# A nanobody against thioredoxin from Chryseobacterium lacus

The starting design is a 113-residue nanobody modelled against a largely helical face of Chryseobacterium lacus thioredoxin. Nothing here is measured: the structures and the effects on binding are all computed predictions.

Target sequence: MKNKLTKIVIVAGVIAIQPALAQETPNKETTQQKNNMLIGIHTSDEFEKAPYSDWYQKEYAEYTPDKASIEALKGTQLNQSRLTVFLGTWCGDSHREFPRFMKILHALDFPEDQLTIYALDRNKQSPDGDEKKFNILRVPTFIIHQDGNETGRIIEYPQSGWLEKDLLEILNRTP

Starting nanobody: EVQLVESGGGVVQPGGSLRLSCVASRIISGHSVLAWYRQTPGNQRDWLATIFRRRNRFYADSVKGRFTVSRDNAKNTVYLQMNSLRPEDTALYYCRDLTGGYWGQGTLVTVSS

This is the structural model for those sequences.
Amino acid sequence: MKNKLTKIVIVAGVIAIQPALAQETPNKETTQQKNNMLIGIHTSDEFEKAPYSDWYQKEYAEYTPDKASIEALKGTQLNQSRLTVFLGTWCGDSHREFPRFMKILHALDFPEDQLTIYALDRNKQSPDGDEKKFNILRVPTFIIHQDGNETGRIIEYPQSGWLEKDLLEILNRTP
Amino acid sequence: EVQLVESGGGVVQPGGSLRLSCVASRIISGHSVLAWYRQTPGNQRDWLATIFRRRNRFYADSVKGRFTVSRDNAKNTVYLQMNSLRPEDTALYYCRDLTGGYWGQGTLVTVSS
């Protein structure tokens, strides 16, 4: 007898990609809640677009990371860590530190699928209460997790004056 | 140690066009952020345009609408297309790898008047 059908119908395997990526893709509705304010989870490339690009690209271009710290960070496990950022697009400290943080990560070729960015409202809140889960009281806050455990955080600004030096200090702590 | 070499500068009449190229000595990372600057004598280098890995582009107001930045990562090259050139565009033009902190040596553009 026949048949058939043997053609393997290529399933719309495209669907398998959509669920995971869509769940991690920034919420477009949240992005448009208020002019000039992002809320919720976003990706770094959204800050490269108007209106956020005005402060993002300026600070990115002007910051010169400490070369010795960048080289030392390459010898750490930073690129195997999960990084979480809480920021406010309304916040001047976030305008200064977040582009600098991204420049450091780019210089280290950090895998951005290991980076999560939360944008908070002026009350430092998110729709799902993510700030409470991480005990966030100030923005920006940069959090480092290794093997599921928080190993350190930088709150508002680096204590050393350079994000990459504070990161290096966190990564050089040994249990 | 990335060396950046600009080319394509020259003399052009007002209203004319030039295309500058900047070639890197080794593969530019897909995460590298690339920019063009220019400098007139006695002044600081002025930022003109930036292009990010995913081709988001930014321009200074003085060149917006006239200049276009682009990149070809397979050729380790970034370009600056300059249209509707004016005498005040006369300058030494520099390419910069913003992420790595490297500068090119510059290419001279003269818009004759």

Residues are numbered sequentially along each chain, not by an antibody scheme. In the binder's CDR2, R54 forms a salt bridge with target D45, N56 hydrogen-bonds to target E48, and T50 to target Q57. Binder F52 lies against target E48, Y56 and Q57, and binder F58 and framework W47 also meet that glutamine.

From CDR1, V33 rests on target Y60, while H31 reaches target H106 and D109. In CDR3, L98 contacts target A61 and K103, and T99 hydrogen-bonds to target Y60.

## S29→L/R54→P/F58→S/T99→N

With S29→L/R54→P/F58→S/T99→N, predicted binding worsens sharply relative to the starting design. The mutant cannot be placed reliably, so its contacts are unknown. Binder S29 has no stable partner beforehand, but the other changes replace side chains that engage target D45, Q57 and Y60. The loss cannot be assigned to any one change, and the starting design remains the parent, the design from which mutants are made.

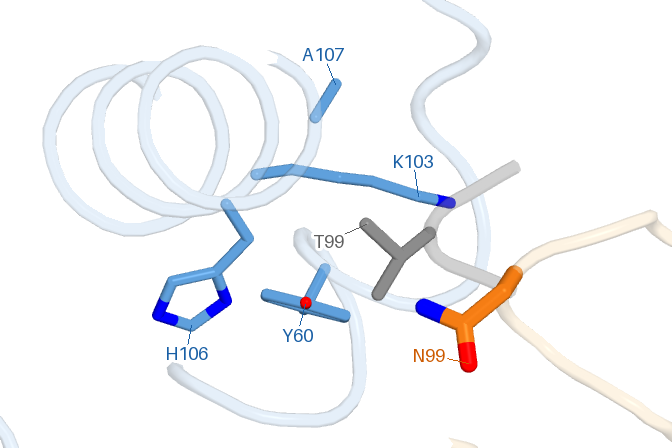
Binder T99→N, with the old side chain gray, the new one orange, and target Y60, K103, H106 and A107 blue. The close-ups each come from a single predicted structure, whose polar contacts are dashed; some don't hold up in repeat predictions, and the text doesn't count them.

## R54→N

R54→N is flagged for a predicted loss of affinity. The parent's arginine pairs with target D45, whereas the mutant has no dependable placement. The shorter, neutral asparagine may be less able to hold this acidic edge of the site. Arginine is retained.

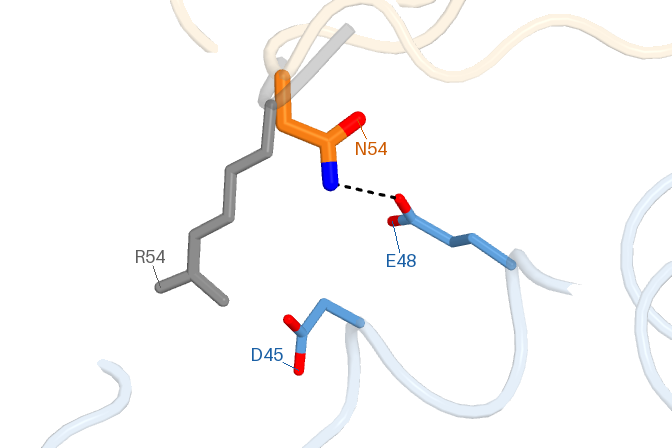
Binder R54→N beside target D45 and E48.

## S32→H

S32→H yields a binder predicted to be tighter than the parent. Serine has no lasting contact, and histidine only grazes target H106 and A107. Its neighbours rearrange, however: binder S29 takes over the hydrogen bond to target D109 from binder H31, which now meets target E112 and gains a backbone hydrogen bond to target H106. The benefit may therefore come from reseating CDR1. This mutant becomes the parent.

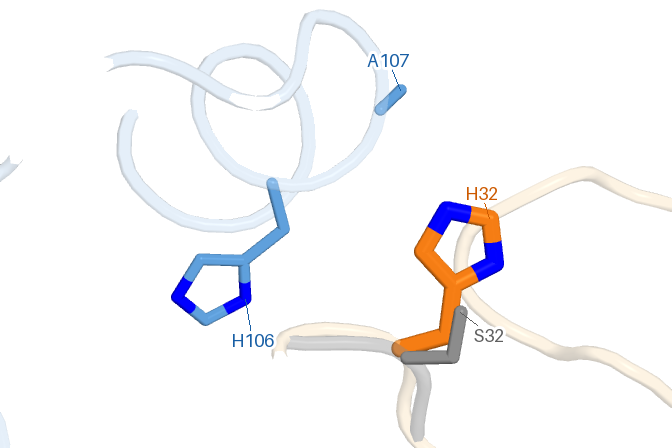
Binder S32→H near target H106 and A107, with the old binder superposed on the new pose.

## F52→H

The F52→H mutant is expected to bind less strongly than the parent. Phenylalanine spans target E48, Y56, Q57 and Y60; histidine keeps only E48, to which it adds a hydrogen bond. That bond apparently does not repay the loss of broad packing by a nonpolar ring, and the change is dropped.

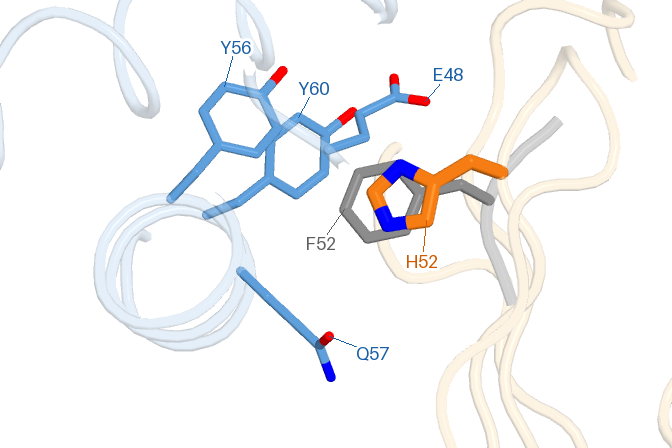
Binder F52→H among target E48, Y56, Q57 and Y60.

## T99→I

After T99→I, predicted affinity is lower. Isoleucine still touches target A107 but loses target H106 and, having no hydroxyl, the hydrogen bond to target Y60. The recently gained hydrogen bonds of binder S29 and H31 also disappear. The position seems to need a polar partner for the tyrosine, and threonine stays.

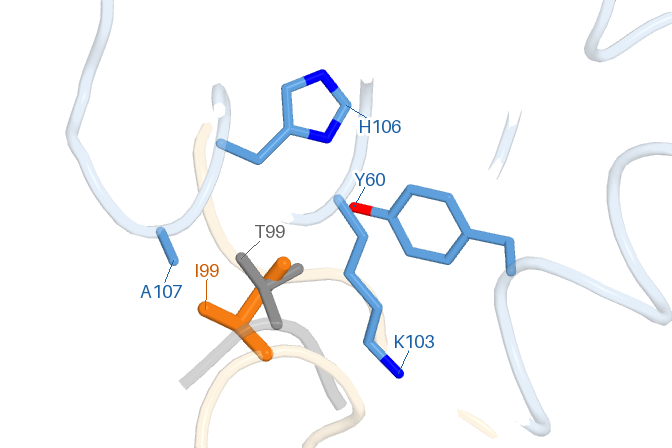
Binder T99→I with target Y60, K103, H106 and A107.

## H32→N/N56→W/F58→I/G101→R

The H32→N/N56→W/F58→I/G101→R mutant is modelled as binding far less tightly than the parent. No trustworthy arrangement of the complex emerges. Tryptophan puts bulk where binder N56 bonds to target E48, and arginine brings positive charge near target K67. Either could be unfavorable, but their effects are not separated from the rest. All four changes are discarded.

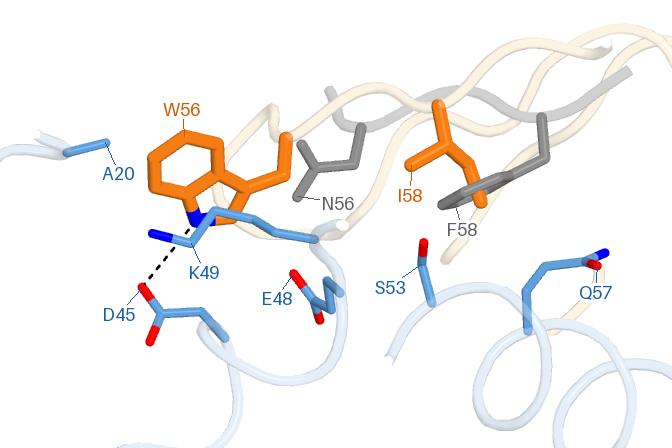
Binder N56→W/F58→I with target D45, E48, K49, S53 and Q57.

## R57→T/G101→D

With R57→T/G101→D, predicted binding improves. Binder position 57 has no persistent contact before or after. The new aspartate lightly brushes target T64 and K67, and its charge may suit the lysine. Binder W47 and T50 engage target Q57, while binder R54 loses its salt bridge to target D45, suggesting that this pairing is dispensable here. Neither change can be credited alone, and both pass into the new parent.

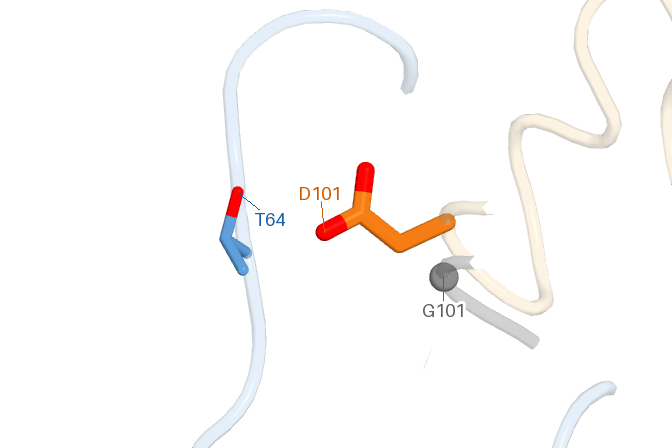
Binder G101→D beside target T64.

## T99→D

T99→D registers as roughly neutral for predicted affinity. Aspartate gives up target A107 but preserves the contact with target H106 and the hydrogen bond to target Y60. Isoleucine does the reverse and fares worse, which suggests that these preserved interactions matter more. The parent keeps threonine.

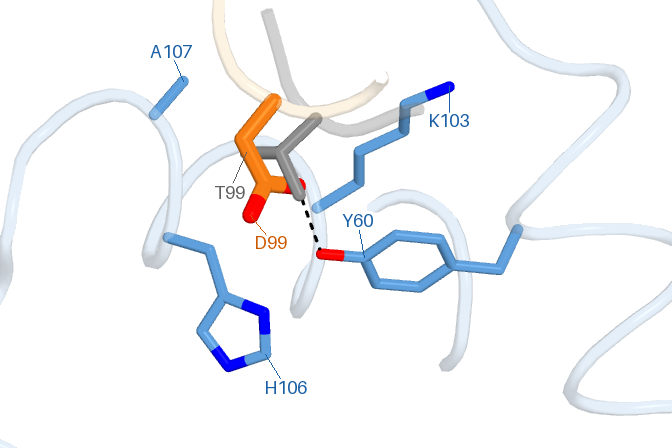
Binder T99→D with target Y60, K103, H106 and A107.

## F52→Q

F52→Q yields a binder predicted to be looser than the parent. Glutamine hydrogen-bonds to target Q57 but loses target Y56, and the nanobody shifts: its R53 pairs with target E48 as its W47 and T50 leave target Q57. As with histidine, new polar contacts appear to be a poor exchange for the phenyl ring, which is retained.

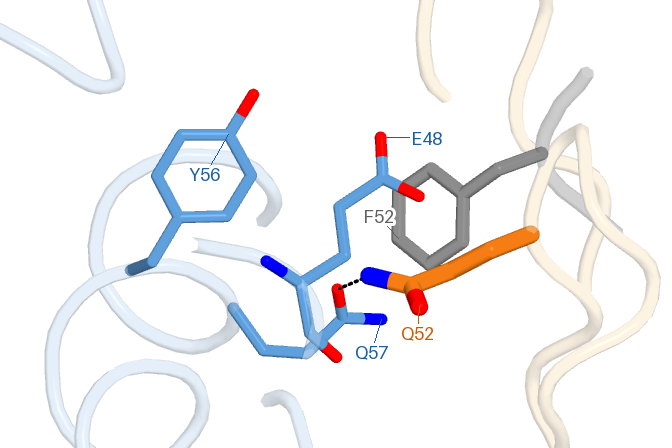
Binder F52→Q among target E48, Y56 and Q57.

## F58→N

The F58→N mutant is expected to bind far more strongly than the parent. Phenylalanine lies over target S53, D54 and Q57, a polar patch with which its ring can form no conventional hydrogen bond. Asparagine bonds to target Q57 and the backbone of target E48, plausibly a better chemical match. Across the interface, binder D101 gains a salt bridge with target K103. This mutant becomes the parent.

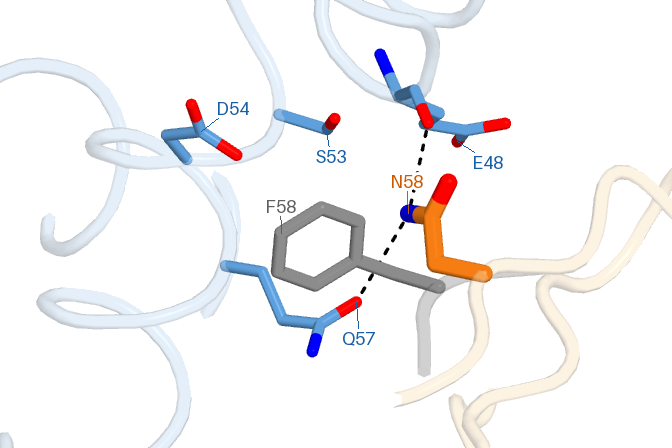
Binder F58→N with target E48, S53, D54 and Q57.

## N56→F

After N56→F, computed affinity is lower. The ring lies against target D45, E48 and K49 but cannot reproduce asparagine's hydrogen bond to the glutamate. Covering charged groups without offering a polar partner is a likely cost, and the change is not kept.

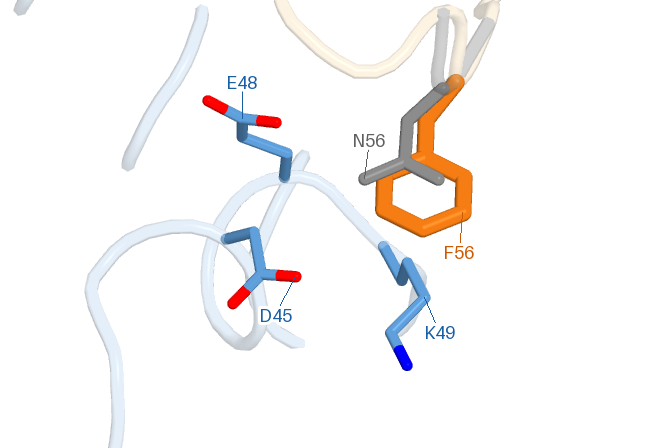
Binder N56→F beside target D45, E48 and K49.

## D101→Y

The D101→Y mutant is modelled as binding less tightly than the parent. Tyrosine spreads over target T64, P65 and K103 and hydrogen-bonds to the backbone of target Y63, but the salt bridge to the lysine is gone. Binder R96 also loses its bond to the backbone of target A61. Charge pairing seems worth more here than added surface, and aspartate stays.

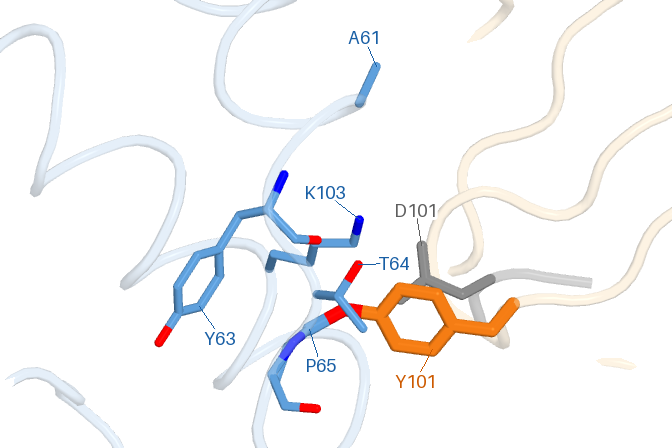
Binder D101→Y with target A61, Y63, T64, P65 and K103.

## N56→D

With N56→D, predicted binding worsens. Aspartate gains a salt bridge to target K49 but loses the hydrogen bond to target E48, and binder N58 lets go of that glutamate's backbone. Like phenylalanine, aspartate lacks the amide's hydrogen-bond donor, which may explain both results; it may also repel the glutamate. The parent is unchanged.

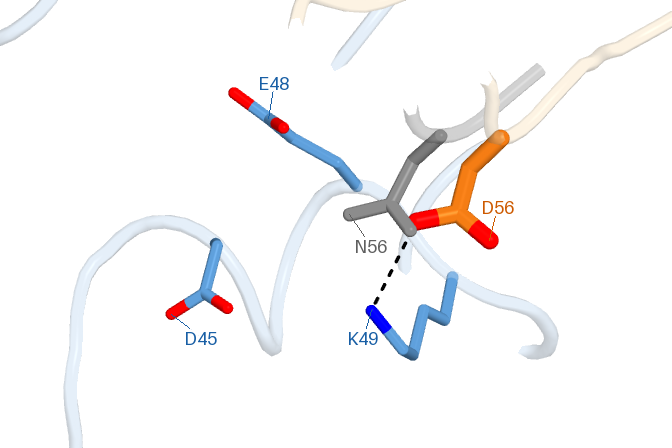
Binder N56→D beside target D45, E48 and K49.

## V33→I/F52→L/R53→L/N58→S

V33→I/F52→L/R53→L/N58→S is flagged for a large predicted loss of affinity. The mutant's position is too uncertain for contacts to be read. In the parent, the replaced residues supply packing against target Y60 and Y56, a salt bridge to target E112, and hydrogen bonds to target E48 and Q57. No single cause can be identified, and none of the changes is kept.

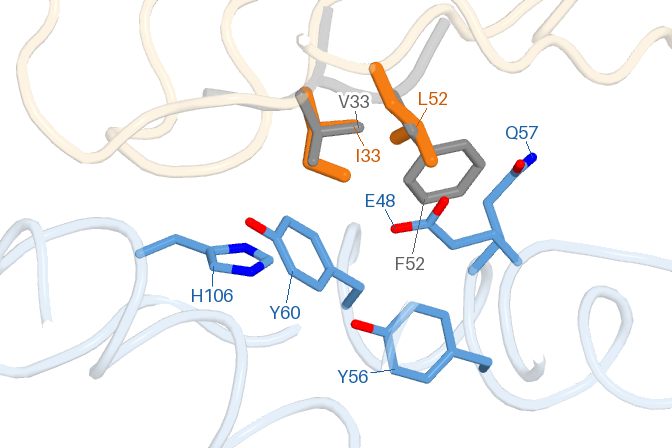
Binder V33→I/F52→L with target E48, Y56, Q57, Y60 and H106, the mutant superposed on the parent's pose.

## V33→A/R55→G/L98→D/G100→L

V33→A/R55→G/L98→D/G100→L yields a binder predicted to be tighter than the parent. Binder A33 still meets target Y60, and binder D98 preserves leucine's contacts with target Y60 and A61 and its backbone hydrogen bond to target K103. Binder position 55 remains without a stable partner, while L100 newly reaches target A107. Added nonpolar contact and negative charge near the lysine could both help, but neither is tested alone. All four changes are carried forward.

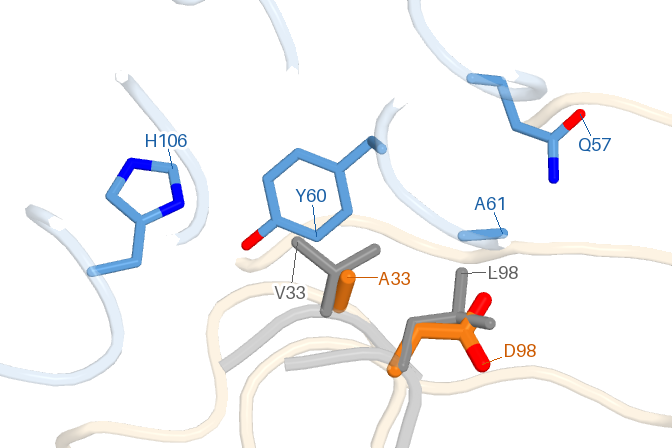
Binder V33→A/L98→D with target Q57, Y60, A61 and H106.

## The resulting design and what the target favors

The best design carries S32→H/V33→A/R55→G/R57→T/F58→N/L98→D/G100→L/G101→D. It is predicted to bind far better than the starting design, and its interface is modelled with confidence.

Final nanobody: EVQLVESGGGVVQPGGSLRLSCVASRIISGHHALAWYRQTPGNQRDWLATIFRRGNTNYADSVKGRFTVSRDNAKNTVYLQMNSLRPEDTALYYCRDDTLDYWGQGTLVTVSS

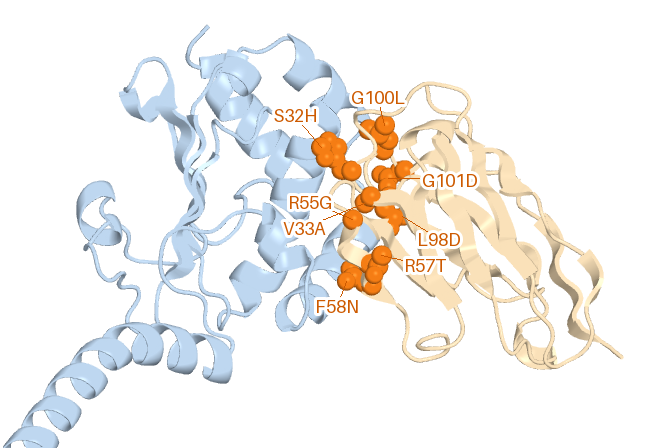
The final complex, with the target pale blue, the binder pale orange, and side chains that differ from the start as orange spheres.

In the binder's CDR2, the predictions favor a nonpolar aromatic ring accompanied by neutral amides. F52 covers target E48 and Y56, while N56 and N58 hydrogen-bond to that glutamate's side chain and backbone, respectively. Binder W47 and T50 hold target Q57, and arginine is preferred to asparagine at binder position 54, beside target D45.

In CDR3, they favor a small hydrogen-bonding residue at 99, threonine or aspartate, facing target Y60, and a negative charge at 101 opposite target K103. Histidine is favored at CDR1 position 32, beside target H106. Binder A33, D98 and L100 are supported only as part of a combined change.

The predictions argue against polar replacements for binder F52, a hydrophobic or acidic residue at binder position 56, and trading the polar interactions of binder T99 or D101 for bulk. Extra contact with this target appears to be of little use when it displaces a well-matched interaction.